The binder, a 66-residue minibinder, covers a patch of strands and adjoining loops on a DUF3168 domain-containing protein from Coriobacteriia. Nonpolar side chains lie near the middle of this surface, with charged ones around them. All structures here are modeled, so every effect on binding is a prediction rather than a measurement.

Target sequence: MPRAVQRLSLAVFLGCLIDAIEQGTGTKCYDSPENRASPLYSVELQNTQPENTKTMYIDAISVWVHCISEPVRPYSNAKVLGMIQRLEQALADGFELPEPFSLYRTTFDGVQTLKKDETDEGHAIVGVTFRVCYGLRVK

Starting binder sequence: SRAERLYAALSPRHQRLARPLARIVRYNFGEDGAAEYLELFAEEVAANPDRPDQDERALERFLDRQ

Co-folded model of the target and the binder:
């Protein structure tokens, strides 16, 4: 059996992710969209799965990032599409995790949905998978 | 440090690829380990310039030598 290694706290991970999105986009990011003014991002954890390699213990953390754009008249997807692009740019080079954890890979899984809400706000969901290394597999 | 010089010699693209695992190696094996890893990474880049997994291949070689 492999030795038990401490996994990264999901609360710590989400906090780091929220900070990275805010810093990279200049737009507020929350862990819940309830009663928040647009424009905003909101992160929603979907699942975690082990994805160990020959050399590493890896947790794959799948997240939905909600992009909610300010209302515009006449309505256009331009605002929410801009938010998606800024999100992708903000996360493209990864972000810092506390030692000993490292963000090994970031994969954009794509736009899951995009629609206009009843308040003329655009609402897109972007899937992102973060592969976090939490230890080395020593033979 | 030697690790810092080896890292600085990489292109920006290869620095981004090498950074996650170089950090992990430095944490577990110190600066000398990080330098040894980055030497192996540079060898992978030279031998297989277009592979997307140069960092993982270098890590495997590094760990096999420990």
């Amino acid at each position: 059996m492999p030795r038990a290694v401490q996994r990264l706290s999901l609360a710590v991970f989400l906090g780091c992710l929220i900070d990275a999105i805010e810093q990279g986009t200049g737009t507020k990011c929350y862990d819940s969209p309830e009663n928040r003014a647009s424009p905003l991002y909101s992160v929603e954890l979907q699942n975690t799965q082990p994805e160990n390699t020959k050399t590493m213990y890896i947790d794959a953390i799948s997240v939905w990032v909600h992009c909610i754009s300010e209302p515009v008249r006449p309505y256009s997807n331009a605002k929410v599409l801009g938010m998606i692009q800024r999100l992708e740019q903000a996360l493209a080079d990864g972000f810092e995790l506390p030692e000993p954890f490292s963000l090994y890979r970031t994969t954009f899984d794509g736009v899951q949905t995009l629609k206009k809400d009843e308040t003329d706000e655009g609402h897109a969901i972007v899937g992102v998978t973060f592969r976090v290394c939490y230890g080395l597999r020593v033979k | 440090s030697r690790a810092e010089r080896l890292y600085a010699a990489l292109s920006p693209r290869h620095q981004r690829l090498a950074r996650p695992l170089a950090r992990i190696v430095r944490y577990n094996f110190g600066e000398d380990g990080a330098a040894e890893y980055l030497e192996l990474f540079a060898e992978e880049v030279a031998a297989n310039p277009d592979r997307p997994d140069q960092d993982e291949r270098a890590l495997e070689r590094f760990l096999d030598r420990q």

The binder meets the target with helices 2 and 4. Each round is compared with the parent sequence, the best design up to that point. Substituted residues always belong to the binder.

## Round 1

Arg23→His changes a helix 2 residue salt-bridged to target Glu96, and Leu59→Trp a helix 4 residue lying against target Thr55, Met56 and Leu136. Predicted affinity is similar to that of the parent sequence, which stays.

His23 hydrogen-bonds to target Ser102. Trp59 hydrogen-bonds to Thr55 and still touches Leu136, but leaves Met56. Gains and losses may cancel.

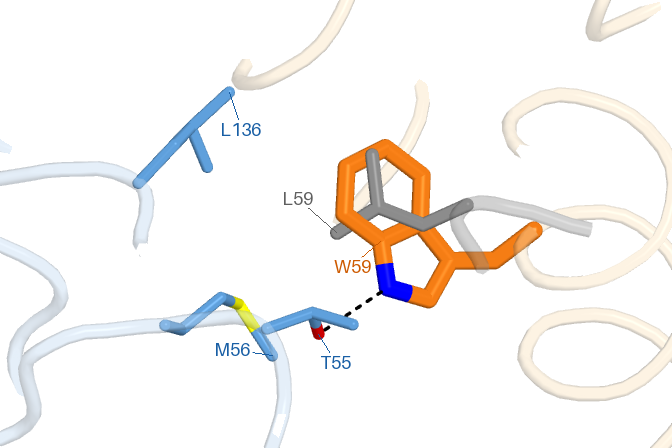
Leu59→Trp beside target Thr55, Met56 and Leu136, with the old side chain gray, the new one orange and target residues blue. Each close-up shows one of several predicted models, with close polar atoms joined by dashes; only those that persist from model to model count as bonds in the text.

## Round 2

Asp55→Val replaces the helix 4 acid paired with target Arg105. Against the parent sequence, the variant loses on predicted affinity and is dropped.

No reliable complex emerges. Valine cannot form the salt bridge, which probably matters here.

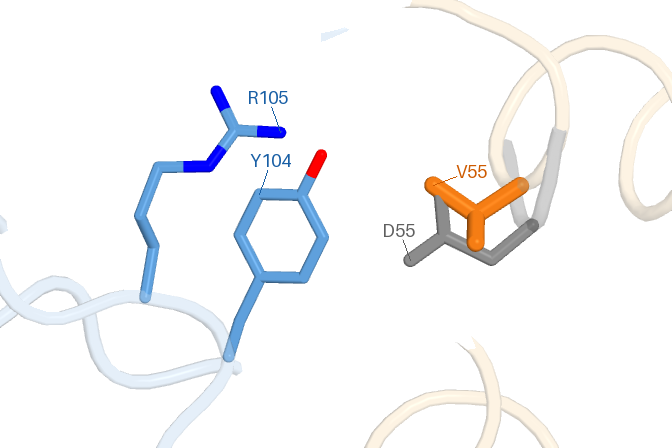
Asp55→Val near target Tyr104 and Arg105.

## Round 3

Arg23→Tyr removes the partner of target Glu96. Glu60→Pro replaces a helix 4 residue that touches target Thr55 and forms a salt bridge with Lys54. In silico, affinity declines relative to the parent sequence.

The binder's placement becomes uncertain. Proline lacks the backbone NH a helix needs and is the likelier cause, though neither substitution is tested alone.

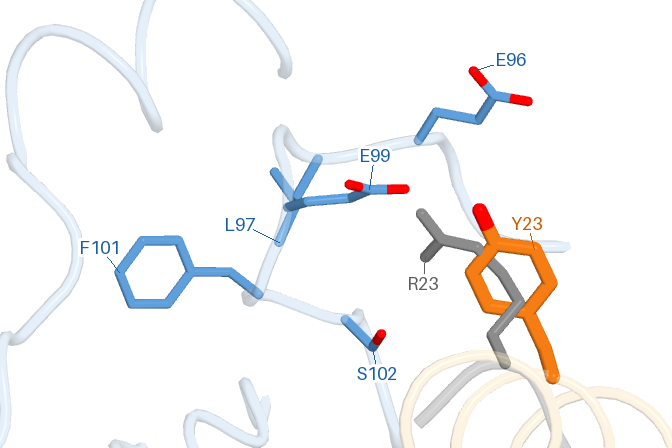
Arg23→Tyr among target Glu96, Glu99, Phe101 and Ser102.

## Round 4

Leu21→Met alters a helix 2 contact with target Met56 and Tyr104, and Leu63→Pro a helix 4 contact with target Thr55. The model suggests that the pair greatly diminishes binding.

There is no dependable pose to inspect. Proline may distort the helix and flexible methionine may fit less snugly, but their effects cannot be separated.

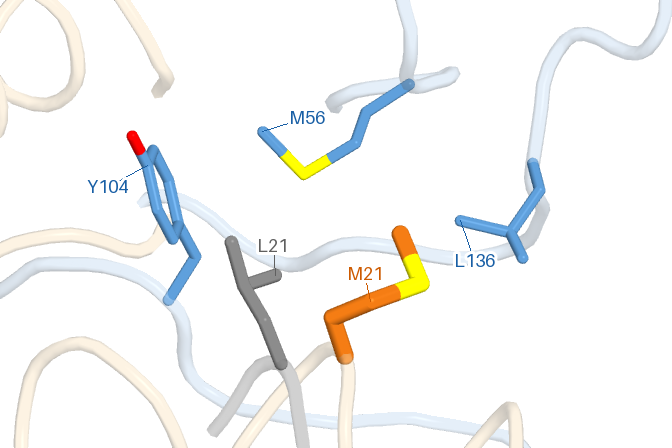
Leu21→Met, laid onto the earlier design's pose, with target Met56, Tyr104 and Leu136.

## Round 5

Asp55→Phe puts a ring in place of the acid facing target Arg105, while Asp64→Glu lengthens the acid paired with target Lys139. Predicted affinity is far lower than for the parent sequence.

The variant does not dock convincingly. Position 64 keeps its charge, so suspicion falls mainly on losing Asp55, consistent with round 2.

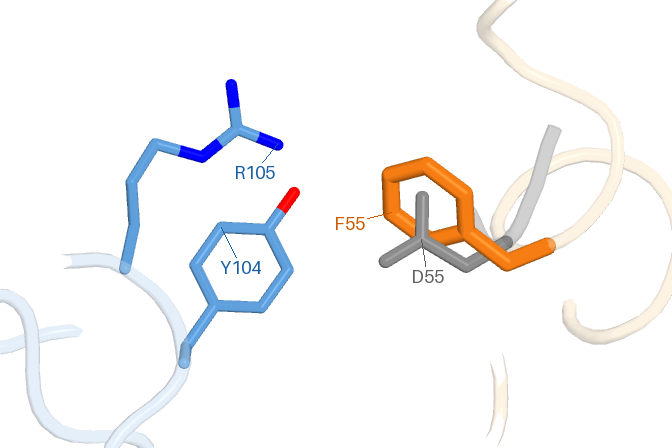
Asp55→Phe near target Tyr104 and Arg105.

## Round 6

Pro52→Ala changes a loop residue that grazes target Arg105. Leu59→Ile reshapes the side chain resting on target Thr55, Met56 and Leu136. Against the parent sequence, the variant loses heavily on predicted affinity.

No trustworthy pose results. Alanine may loosen the loop leading to helix 4, or isoleucine, which branches close to the backbone, may fit poorly.

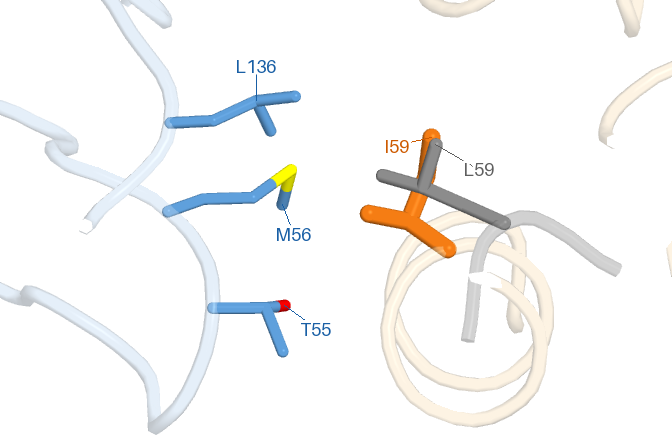
Leu59→Ile with target Thr55, Met56 and Leu136.

## Round 7

In helix 2, Pro20→Val replaces a residue with a backbone hydrogen bond to target Ser102, and Leu21→Ile one nestled against target Met56 and Tyr104. Computed affinity is on par with the parent sequence, which is retained.

Ile21 keeps leucine's partners, and Val20 trades the hydrogen bond for contact with Tyr104. Salt bridges to target Asp93 and Glu96 disappear while hydrogen bonds from helix 4 rearrange. Preserved nonpolar packing may explain the tie.

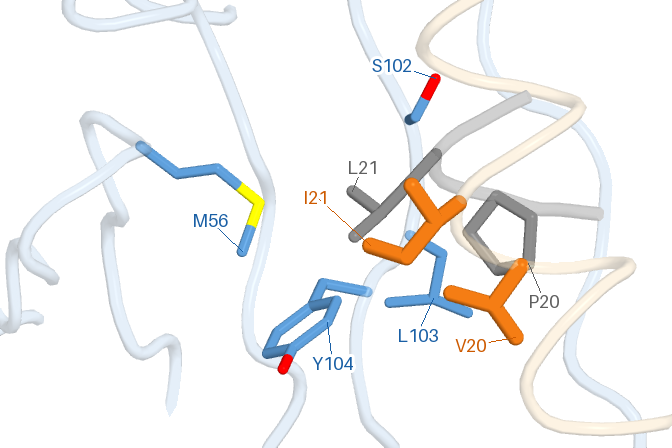
Leu21→Ile and Pro20→Val with target Met56, Ser102, Leu103 and Tyr104.

## Round 8

Arg19→Ser shortens a helix 2 residue that only brushes target Asp93. Ile24→Leu changes one that sits on target Ser102, Cys133 and Leu136. According to the model, the pair likely has no appreciable effect on binding, so the parent sequence stands.

Ser19 makes no lasting contact, Leu24 retains only Cys133, and binder Arg23 loses its bridge to Glu96. Those lost contacts appear dispensable.

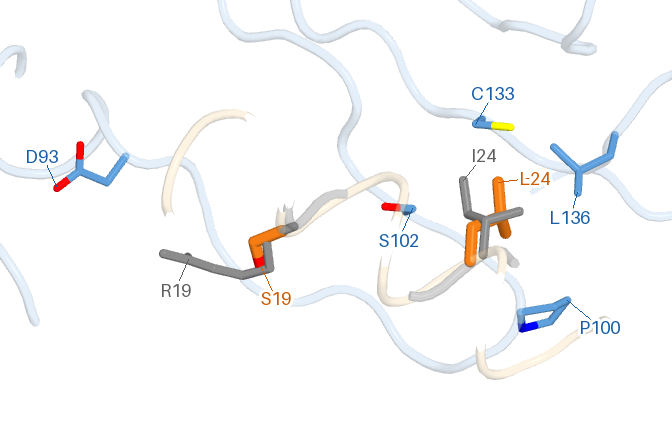
Ile24→Leu and Arg19→Ser with target Asp93, Ser102, Cys133 and Leu136.

## Round 9

Leu17→Arg changes a helix 2 residue in marginal contact with target Arg105. Glu56→Arg reverses the charge of a helix 4 residue hydrogen-bonded to target Tyr104. Predicted affinity is far higher, and this variant becomes the parent sequence.

Arg17 lies against Arg105, and Arg56 keeps the Tyr104 hydrogen bond. Both bring positive charge near Arg105, which would normally repel, so the contacts do not readily explain the gain. Arginines can stack their flat ends, and binder Asp55 may soften the repulsion, but neither substitution can be credited alone.

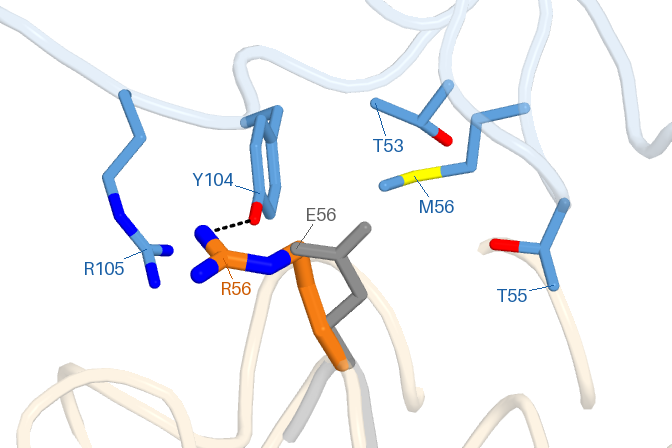
Glu56→Arg with target Thr55, Met56, Tyr104 and Arg105.

## Round 10

Asp55→Trp places a large aromatic residue where the salt bridge to target Arg105 forms. Against the new parent sequence, it loses by a wide margin on predicted affinity.

The model finds no secure placement. Valine, phenylalanine and tryptophan all lack the negative charge, which points to the ion pair, with bulk a possible added cost.

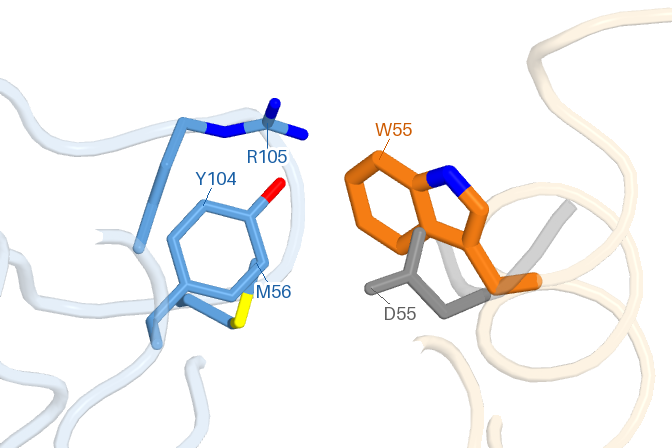
Asp55→Trp with target Met56, Tyr104 and Arg105.

## Round 11

Phe29→His changes a helix 2 residue that just reaches target Leu136. In silico, affinity falls below that of the parent sequence.

His29 touches Leu136 just as lightly, so the contacts do not account for the drop. Phenylalanine may support the binder's own nonpolar packing better than the smaller, more polar ring.

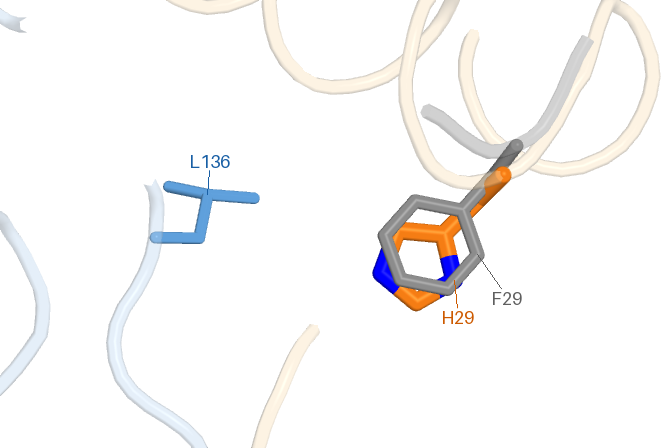
Phe29→His beside target Leu136.

## Round 12

Leu21→Ala trims the side chain meeting target Met56 and Tyr104, and Phe29→Asn replaces the ring near target Leu136. The model indicates that together they sharply diminish binding.

The pose is unreliable. Both remove nonpolar bulk from helix 2, plausibly leaving gaps at the interface or within the binder.

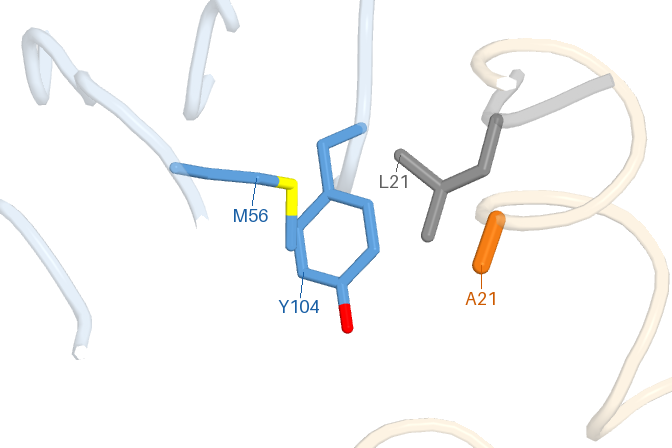
Leu21→Ala with target Met56 and Tyr104.

## Round 13

Leu21→Phe enlarges the residue against target Met56 and Tyr104, while Glu60→Gln neutralizes one resting on target Thr55. Predicted affinity is much lower than for the parent sequence.

Phe21 keeps both partners, but Gln60 hardly reaches Thr55. Binder Leu59 loses Thr55 and Leu136, and Pro52 loses a backbone hydrogen bond to Arg105, although Arg19 gains a bridge to Glu96. The larger ring may push helix 4 away, or the lost charge may be responsible.

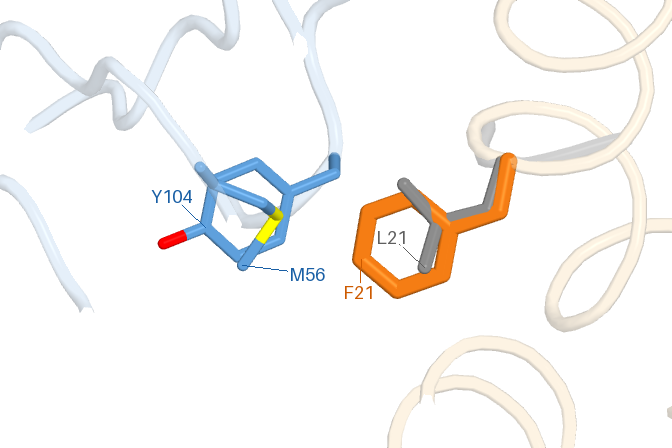
Leu21→Phe with target Met56 and Tyr104.

## Round 14

Phe29→Glu puts an acid at the position skimming target Leu136. Against the parent sequence, the variant loses badly on predicted affinity.

No credible complex is obtained. A charge costs more than histidine does, supporting the idea that this position belongs in nonpolar surroundings.

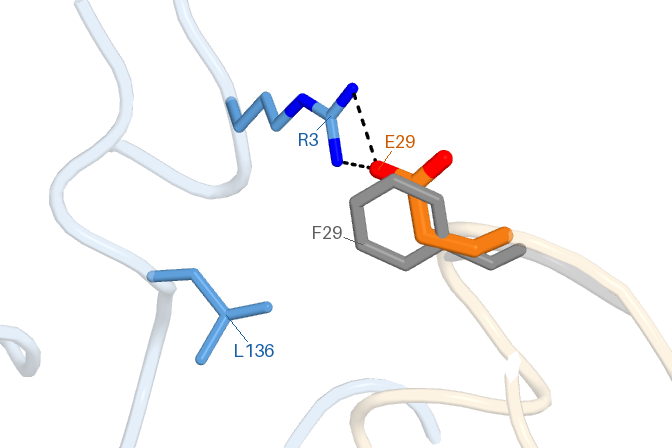
Phe29→Glu with target Arg3 and Leu136.

## Round 15

Leu63→Trp enlarges a helix 4 residue that touches only target Thr55. Computed affinity improves over the parent sequence, and the substitution is carried forward.

Trp63 spreads across target Lys54, Thr55 and Lys139, hydrogen-bonds to the backbone of Arg137, and makes a backbone hydrogen bond with Lys139. Binder Asp64 gains a salt bridge to Lys54. The broad ring probably suits the lysines' nonpolar stems while offering an NH donor that leucine's side chain lacks.

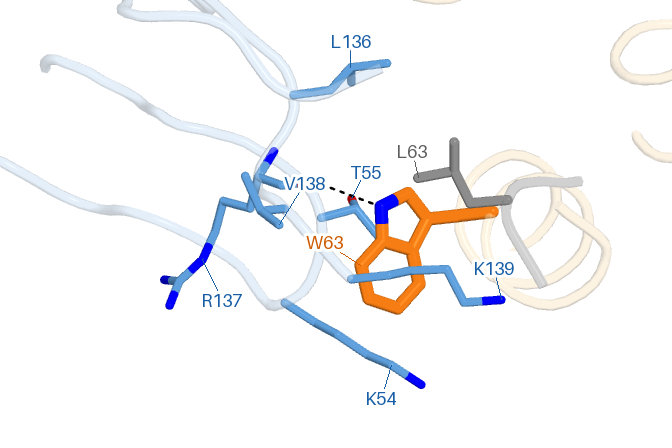
Leu63→Trp among target Lys54, Thr55, Arg137 and Lys139.

## Round 16

Arg23→Gln replaces a residue now hydrogen-bonded to the backbone of target Leu97 and Phe101. By the model's account, it likely leaves binding about the same, and Arg23 stays.

Gln23 hydrogen-bonds to Glu96 instead. This loop seems to offer alternative polar partners, as histidine also suggests in round 1.

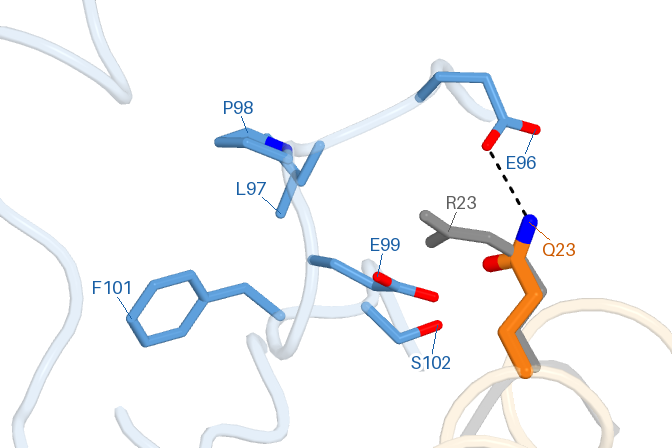
Arg23→Gln with target Glu96, Leu97, Phe101 and Ser102.

## Round 17

Leu21→Val shortens the residue against target Met56 and Tyr104. Phe29→Leu replaces a ring that now rests on target Leu136. Predicted affinity is lower than for the parent sequence.

Val21 reaches only Tyr104, and Leu29 scarcely meets Leu136. Binder Pro20 loses contact with Leu103, and Pro52 its hydrogen bond to Arg105. Either smaller side chain may underfill its site, despite being nonpolar.

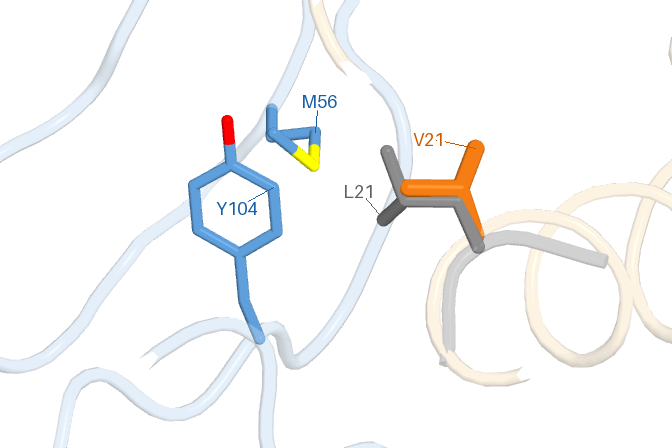
Leu21→Val with target Met56 and Tyr104.

## Round 18

Leu59→Gln makes the contact with target Thr55 and Met56 polar. Trp63→Glu removes the ring spanning target Lys54, Thr55 and Lys139. Against the parent sequence, the variant loses substantially on predicted affinity.

Its docking is indeterminate. Helix 4 gives up much of its nonpolar face, and any attraction between glutamate and the lysines apparently cannot compensate.

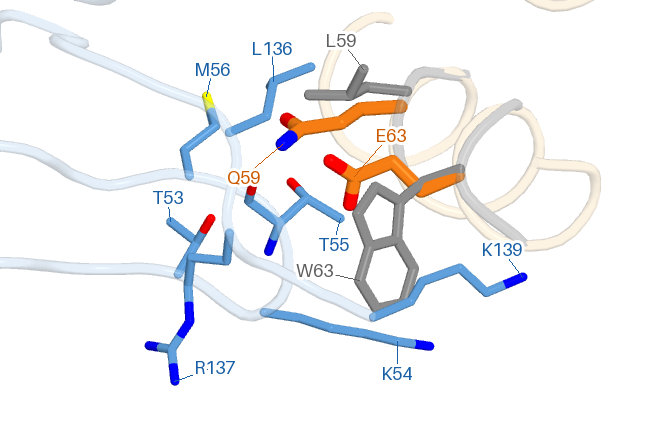
Trp63→Glu and Leu59→Gln, laid onto the earlier design's pose, with target Lys54, Thr55, Met56 and Lys139.

## The final design

The best design is the round 15 variant, carrying Leu17→Arg, Glu56→Arg and Leu63→Trp. Its interface is modeled with confidence, and its predicted affinity is far above the starting binder's.

Final binder sequence: SRAERLYAALSPRHQRRARPLARIVRYNFGEDGAAEYLELFAEEVAANPDRPDQDRRALERFWDRQ

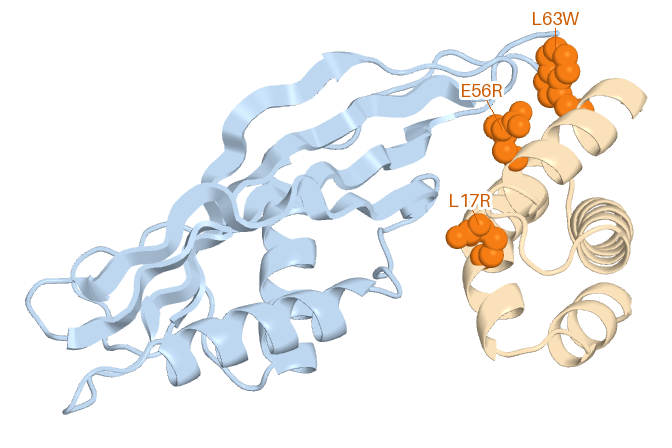
The final complex, with the target pale blue, the binder pale orange and side chains that differ from the start as orange spheres.

## What this target wants

The predictions favor a nonpolar center: a leucine-sized residue at binder position 21 against target Met56 and Tyr104, isoleucine or leucine at 24 over Cys133, Phe29 beside Leu136, and Leu59 on Thr55 and Met56. At position 63 they favor tryptophan, which both packs and hydrogen-bonds among the target's loops.

Around target Arg105, they favor Asp55 for the salt bridge, together with Arg17 and Arg56. The arginines are supported only as a pair, and Arg56 shows no clear target contact in the final model. Position 23 accepts different hydrogen-bonding side chains.

The predictions argue against nonpolar residues at 55 and polar or charged ones at 29. On weaker evidence from paired substitutions, they also discourage shrinking or enlarging position 21, making both 59 and 63 polar, and placing proline at 60 or 63 in helix 4.